# Recognition of a DUF6292 family protein by a helical minibinder

The target was a DUF6292 family protein from Pseudonocardia, possibly a single domain of it, and the binder was an 85-residue minibinder. All structures and binding effects described here were computed, not measured.

Target sequence: MSTPTRVPRSRQPVLPPSESVDDRSIPNQRSRAIPRPAQTTQPVDSEEHILVLGYVSAVAYRLNQRGFMARQLHAQPSESRALWGELTLHRGDVPSDEWAPARLRWDQNTGWSATLLPGGLDGDERLAVSRYLPAQLVAAPDTVAHFVAALHADSNTVWASSSLRPPRRADRRLLVLQLARFALPEPW

Starting design: DYKKLLRRMALELEEIEDDDELIRKARELYQFLFDAIFPGSEDEEAREEALAENAEDMSEEELEAFDALAEIVINVRRRIRRRRR

The two are predicted to dock like this:
Amino acid sequence: MSTPTRVPRSRQPVLPPSESVDDRSIPNQRSRAIPRPAQTTQPVDSEEHILVLGYVSAVAYRLNQRGFMARQLHAQPSESRALWGELTLHRGDVPSDEWAPARLRWDQNTGWSATLLPGGLDGDERLAVSRYLPAQLVAAPDTVAHFVAALHADSNTVWASSSLRPPRRADRRLLVLQLARFALPEPW
Amino acid sequence: DYKKLLRRMALELEEIEDDDELIRKARELYQFLFDAIFPGSEDEEAREEALAENAEDMSEEELEAFDALAEIVINVRRRIRRRRR
Repeated sequence: MSTPTRVPRSRQPVLPPSESVDDRSIPNQRSRAIPRPAQTTQPVDSEEHILVLGYVSAVAYRLNQRGFMARQLHAQPSESRALWGELTLHRGDVPSDEWAPARLRWDQNTGWSATLLPGGLDGDERLAVSRYLPAQLVAAPDTVAHFVAALHADSNTVWASSSLRPPRRADRRLLVLQLARFALPEPW
Repeated sequence: DYKKLLRRMALELEEIEDDDELIRKARELYQFLFDAIFPGSEDEEAREEALAENAEDMSEEELEAFDALAEIVINVRRRIRRRRR
């Protein structure tokens, strides 16, 4: 009873990570004269915010390819046990009387959600509306980018829900593994 | 034995200086371990969904391997971030 049939999805990771939203320039390989073996292999407790930031960065990469200019990426503080991440969307072609995605949030309980404001990012926060991605908790970055594009085209799109999804609780270890799949930068 | 494999592969990753090669190898390691634990389907998305649906059936050894793999990914991201400082 645990083997449902699933239609495959095709994805193409394509662009180099050189235009990420943080101060992440491609380093010169020779900036360090001599590598030191094993100096950085020690495990570090509770560094899950690094995985969340990586996942949010992967989503931002796909959003940027679609012209949404994802900015201000961050994840929960390192001392927080809650897993969440956020980013802002900068797009200037939204009429001031239309609701458009201004921010995205991911968290461990609800997955992805968008905050829609009239005119987008600069809109009146008192008029904010939330829309939710009805997909698995750790949706593929391209799925999230499609969700945003659909909301941009139609704030009432059928691909978004106005209600919180029931949480699909995976073991935290498995949630972290799903984040780890997407947390590596896209190859160029 | 997943623990020995993961330790060896983590040491190999530490010797890679090129960031793109490091990322590629880490992604290959993730895929190799995932395929070993969930053999069968070639559809990556279906296997990721199977992982989410079958968590209760996994052994502690398999869960420990996932923890180790997540730590490897964390260390890769740290190494890349340090080079930007």

The starting design lay against the target helix running from R173 to A183, the loop after it, and a second helix bearing I50 and L51. Binder helix 2 met target L184 and P185, and its Y30 reached L177, A180 and R181. Helix 3 offered E44 and E48 to target R181. Helix 4 spanned the site, with acids near target R173, F66 against L174 and L177, and V73, I74 and R77 toward the second helix. Each trial was compared with the baseline, the best design up to that point.

## 1. L63M/E71D

L63M/E71D was likely neutral for binding, relative to the starting design. In helix 4, methionine leaned on target R173 as leucine had, while shortening residue 71 removed only a glancing contact. Binder E44 lost its salt bridge to target R181 without evident cost. Neither replacement was kept.

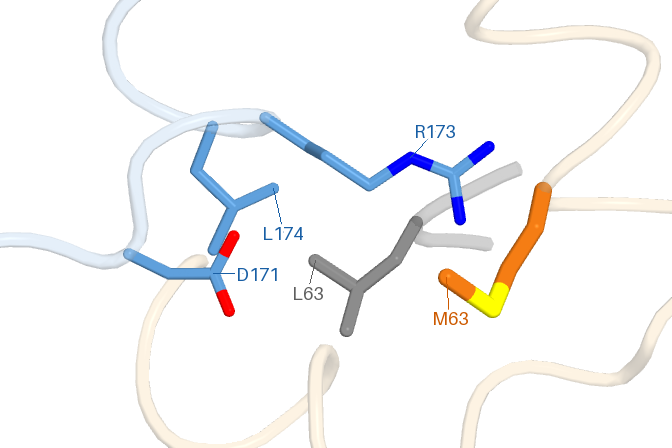
L63M near target D171, R173 and L174, with the old side chain gray, the new one orange and target residues blue. These views use one predicted model apiece and draw its polar contacts as dashes; the text follows the consensus of the predictions, so the two can differ.

## 2. M9R/L69M

The M9R/L69M variant was predicted to bind better. Residue 9, in helix 1, had no stable target contact in either form, and residue 69, in helix 4, gave up its contact with target L177. The binder repositioned, bringing its R47 against target R181. These contacts did not explain the gain, and neither replacement could be credited alone. The pair entered the baseline.

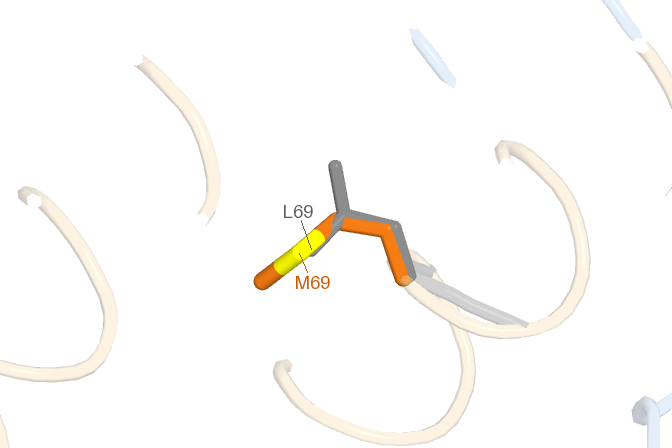
L69M, with no target residue close enough to be drawn.

## 3. E48F

E48F made for a better binder in the model. The helix 3 glutamate had hydrogen-bonded to target Q136 and paired with R181, whereas phenylalanine lay against Q178 and R181. Long polar side chains offer methylene groups that a ring can cover, which may explain the gain. As the binder resettled, its E45 took over the salt bridge and its R47 withdrew from the like-charged R181. E48F was carried forward.

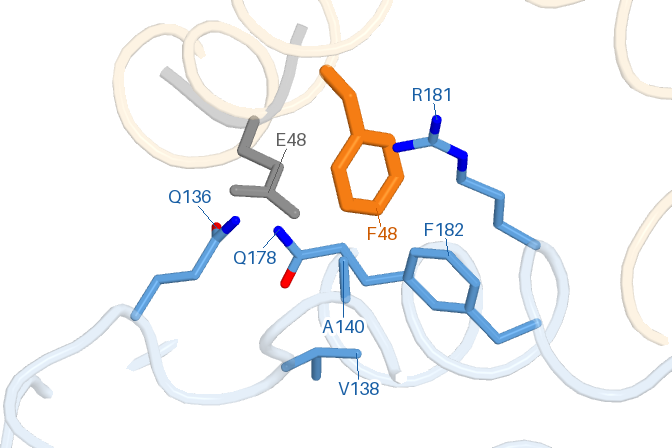
E48F among target Q136, Q178, R181 and F182.

## 4. F48Q

F48Q was likely detrimental to binding, relative to the baseline. Glutamine touched target Q136, Q178 and F182 and hydrogen-bonded to the V138 backbone, but left R181. Together with the earlier glutamate, this suggested that polar bonds here were worth less than a broad ring. F48 stayed.

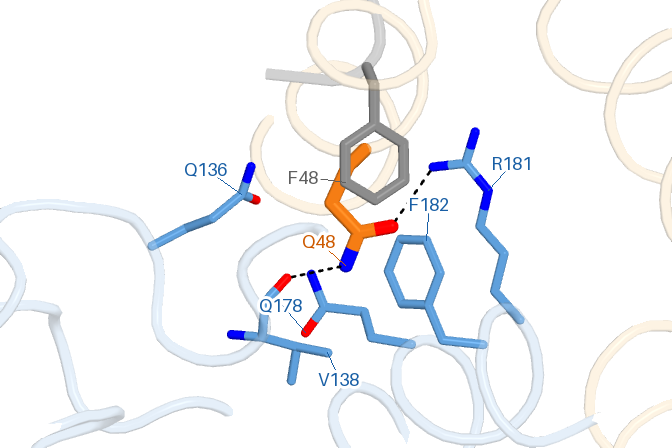
F48Q near target Q136, V138, Q178 and R181.

## 5. V73F

The V73F variant was predicted to bind far worse. The helix 4 valine had nestled among target L51, A180 and L184. Phenylalanine traded L51 for R181, while binder A26 and R27 lost their packing against target L184 and binder E45 lost its salt bridge. The ring was probably too bulky for this space, and valine was retained.

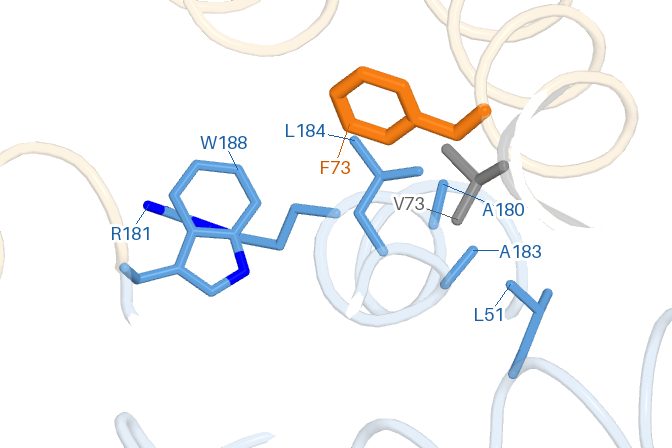
V73F among target L51, A180, R181 and L184.

## 6. M58F

M58F yielded a better predicted binder. In the loop between helices 3 and 4, methionine had only grazed target L174, while phenylalanine rested firmly against it. With the accompanying movement, binder L51, A52 and A55 reached target Q178, A170 and D171, respectively, and A55 left L174. A rigid ring plausibly covered the leucine better than a flexible chain. M58F joined the baseline.

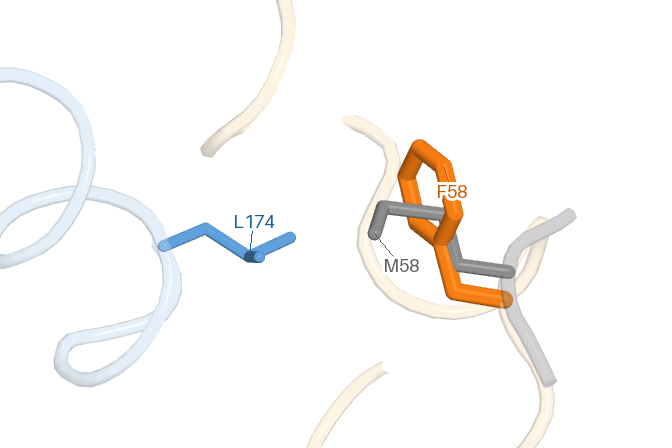
M58F beside target L174.

## 7. F48I/I74M

F48I/I74M was likely very detrimental to binding. Isoleucine 48 touched target Q136 and R181 but lost both the packing and the backbone hydrogen bond with Q178. Methionine 74, in helix 4, still met target E47, I50 and L51. Binder A52 came away from target A170, D171 and L174. Losing the ring was a plausible cause, though the pairing prevented attribution, and both replacements were dropped.

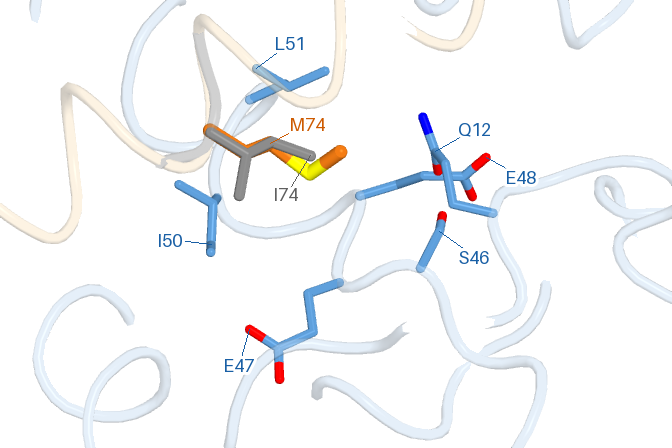
I74M near target E47, I50 and L51.

## 8. F58P/F66M

The F58P/F66M variant was expected to bind much more weakly. Proline in the loop scarcely reached target L174, while methionine in helix 4 still touched L174 and L177. Binder A26, L51 and A52 also lost contacts, despite new polar bonds from E44 and E45. Thinner hydrophobic cover or proline's backbone constraint could have been responsible. Both phenylalanines were kept.

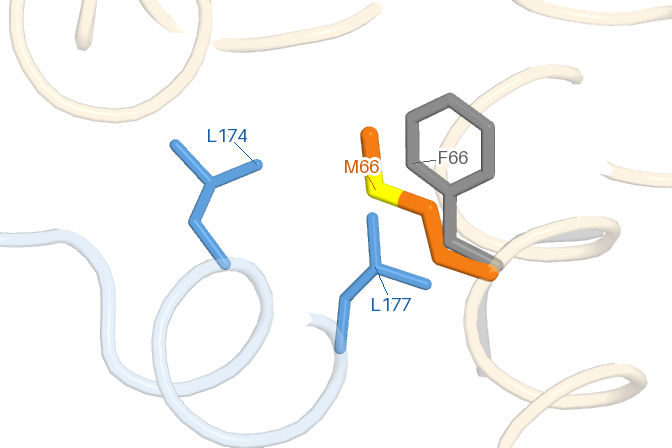
F66M beside target L174 and L177.

## 9. D67Q

D67Q left predicted binding essentially unchanged. Glutamine in helix 4 stayed against target R173 but could not form aspartate's salt bridge. Binder A70 gained target V176 while A26, F48 and A52 lost some contacts. The charge pair appeared dispensable, perhaps because binder E60 also served R173. The baseline stood.

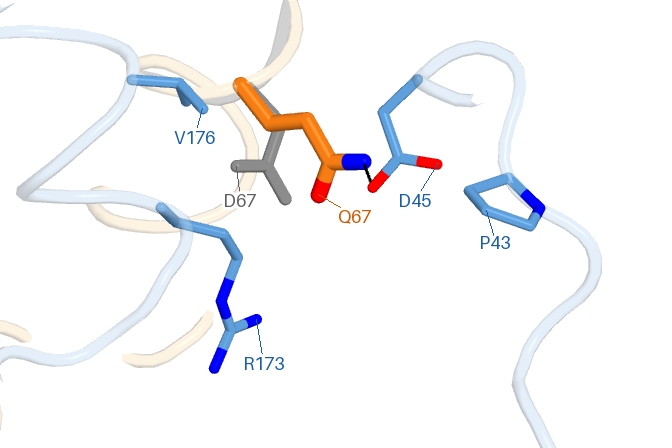
D67Q near target R173 and V176.

## 10. L51Q/R77A

L51Q/R77A was likely neutral for binding. Binder residue 51, in helix 3, lost target L174 and Q178. In helix 4, R77 had lain along target I50, G54 and A183 and hydrogen-bonded to the A183 backbone, whereas alanine merely brushed I50 and L184. Binder E44 replaced E45 as the partner of target R181. The contacts did not explain why such losses were tolerated, and the pair was not adopted.

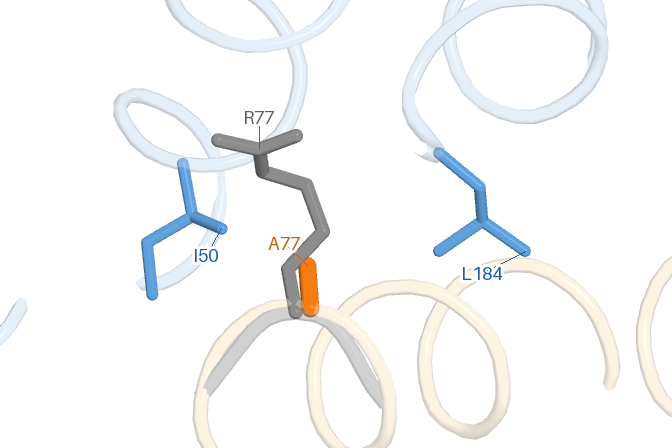
R77A near target I50 and L184.

## 11. D57S

The D57S variant was predicted to bind about as well as the baseline. Neither side chain at this loop position held a lasting contact with the target, so removing the charge presumably mattered little, although the binder moved. Aspartate remained.

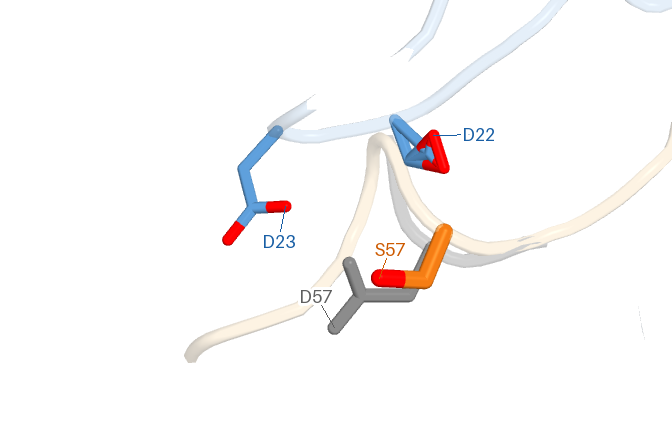
D57S with target D22 and D23.

## 12. I74E

I74E made for a far worse binder in the model. Glutamate kept isoleucine's neighbours, target E47, I50 and L51, but placed a negative charge beside E47 and against hydrophobic side chains. Repulsion and the cost of shedding water probably both contributed. Binder E45 also lost its salt bridge to target R181. The replacement was rejected.

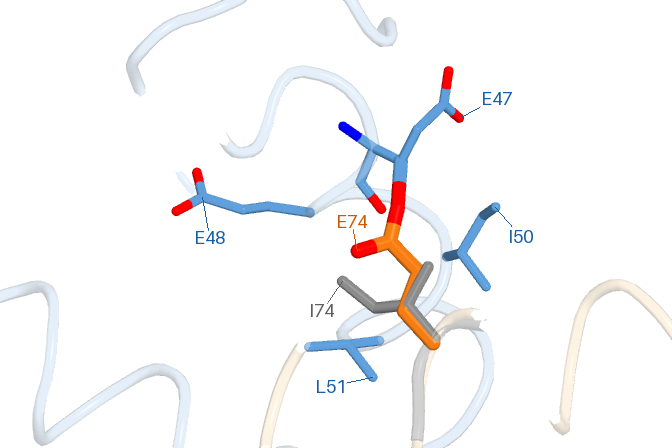
I74E among target E47, E48, I50 and L51.

## 13. L63V/F66Y

L63V/F66Y was likely to weaken binding severely. In helix 4, the shorter valine kept target R173 but no longer reached L174. Tyrosine preserved the contacts with target L174 and L177 while bringing a hydroxyl into nonpolar surroundings. Either change might have spoiled the fit, and neither was carried forward.

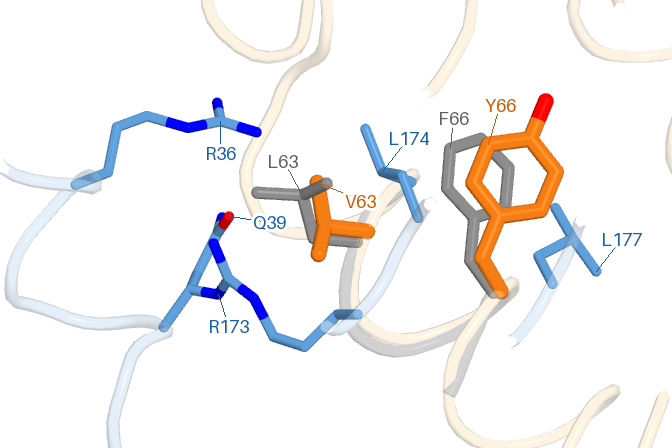
L63V/F66Y near target R173, L174 and L177.

## 14. R27H

The R27H variant was expected to bind about equally well. The helix 2 arginine had hydrogen-bonded to the backbone of target L184 and P185 and formed a salt bridge with E186. Histidine kept the P185 bond and lay against L184 and P187, and binder I23 also reached P187. The new packing may have offset the lost polar bonds. R27 stayed.

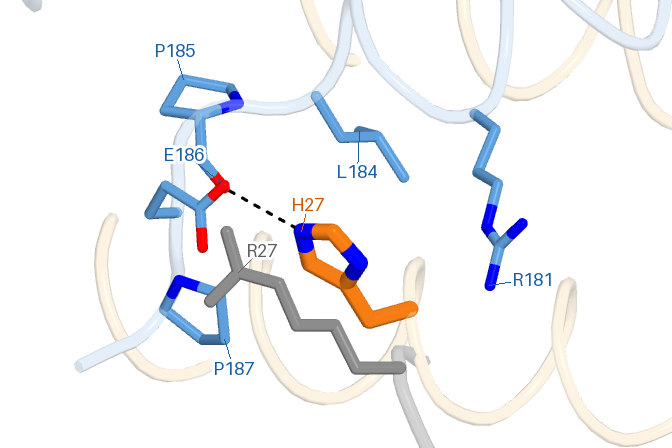
R27H beside target L184, P185, E186 and P187.

## 15. Y30I

Y30I produced a far poorer predicted binder. The helix 2 tyrosine had covered target L177, A180 and R181 and hydrogen-bonded to the L177 backbone. Isoleucine did none of this and only skimmed L184. The binder shifted, its F34 meeting target R181 while A52, E60 and L63 lost contacts. Hydrophobicity without tyrosine's reach seemed insufficient, and Y30 was retained.

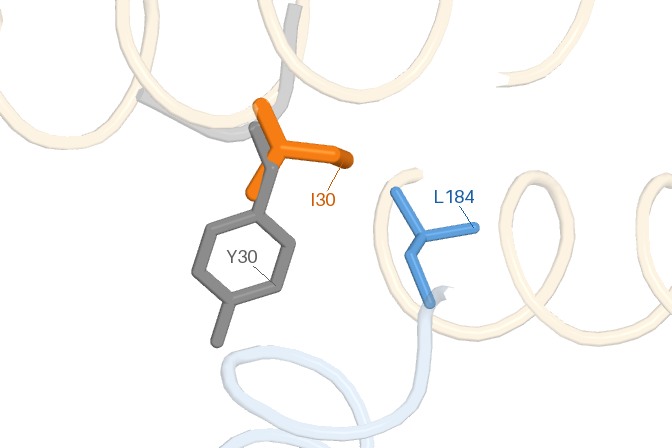
Y30I near target L184.

## 16. I80L

I80L was likely neutral for binding, relative to the baseline. Both isomers rested against target P185 from the end of helix 4, suggesting that this edge position was indifferent to their branching. The baseline was unchanged.

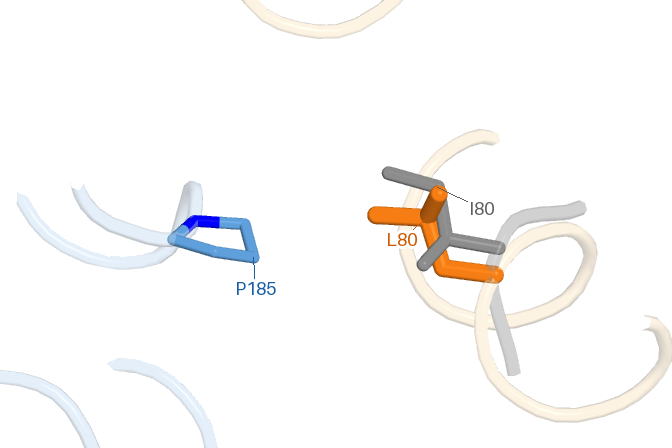
I80L beside target P185.

## 17. Y30H

The Y30H variant was predicted to bind far worse. Histidine kept tyrosine's neighbours, target L177, A180 and R181, and hydrogen-bonded to the backbone of both L177 and R181. Farther away, binder L51, A52 and L63 lost contacts. The local contacts did not explain the decline, but histidine and isoleucine are both shorter than tyrosine, whose large ring may have set the binder's placement. Tyrosine was kept.

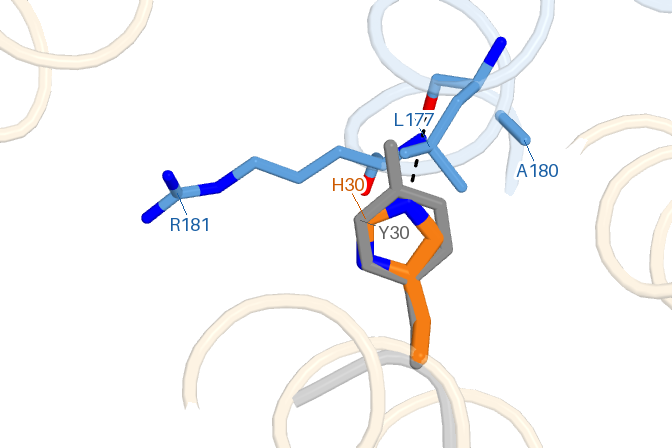
Y30H among target L177, A180 and R181.

## The resulting design

The best design was the one reached in trial 6, carrying M9R/E48F/M58F/L69M. It was predicted to bind far better than the starting design, with a confidently modelled interface in which binder M69 touched target L177.

Final design: DYKKLLRRRALELEEIEDDDELIRKARELYQFLFDAIFPGSEDEEARFEALAENAEDFSEEELEAFDAMAEIVINVRRRIRRRRR

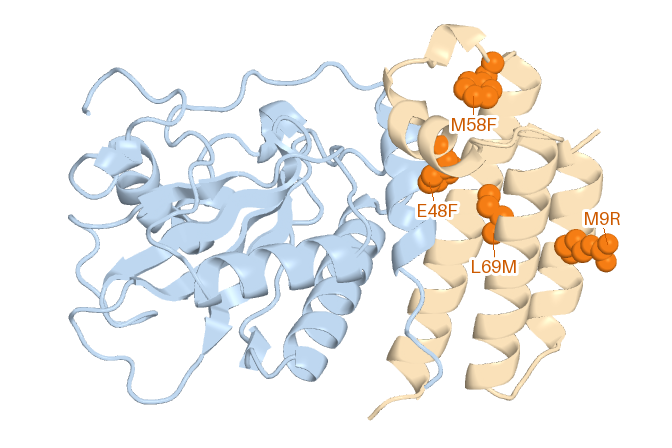
The final complex, with the target pale blue, the binder pale orange and the side chains that differ from the start as orange spheres.

## What the target wants from a binder

The predictions favored close hydrophobic and aromatic cover of the target helix from L174 to R181. The clearest preferences on the binder were tyrosine at 30 against target L177, A180 and R181, phenylalanine at 48 against Q178 and R181, and phenylalanine at 58 against L174. Position 73 suited a compact nonpolar side chain such as valine, and position 74 suited isoleucine beside target I50 and L51. Binder L63 and F66 appeared worth preserving, although the variants that fared badly there carried paired replacements.

The rim was more forgiving. The salt bridges from binder 27 and 67 could each be given up with little predicted effect, and positions 57 and 80 tolerated modest changes. The predictions argued against a smaller residue at 30, a polar one at 48, a bulky ring at 73, and an acid at 74 facing target E47.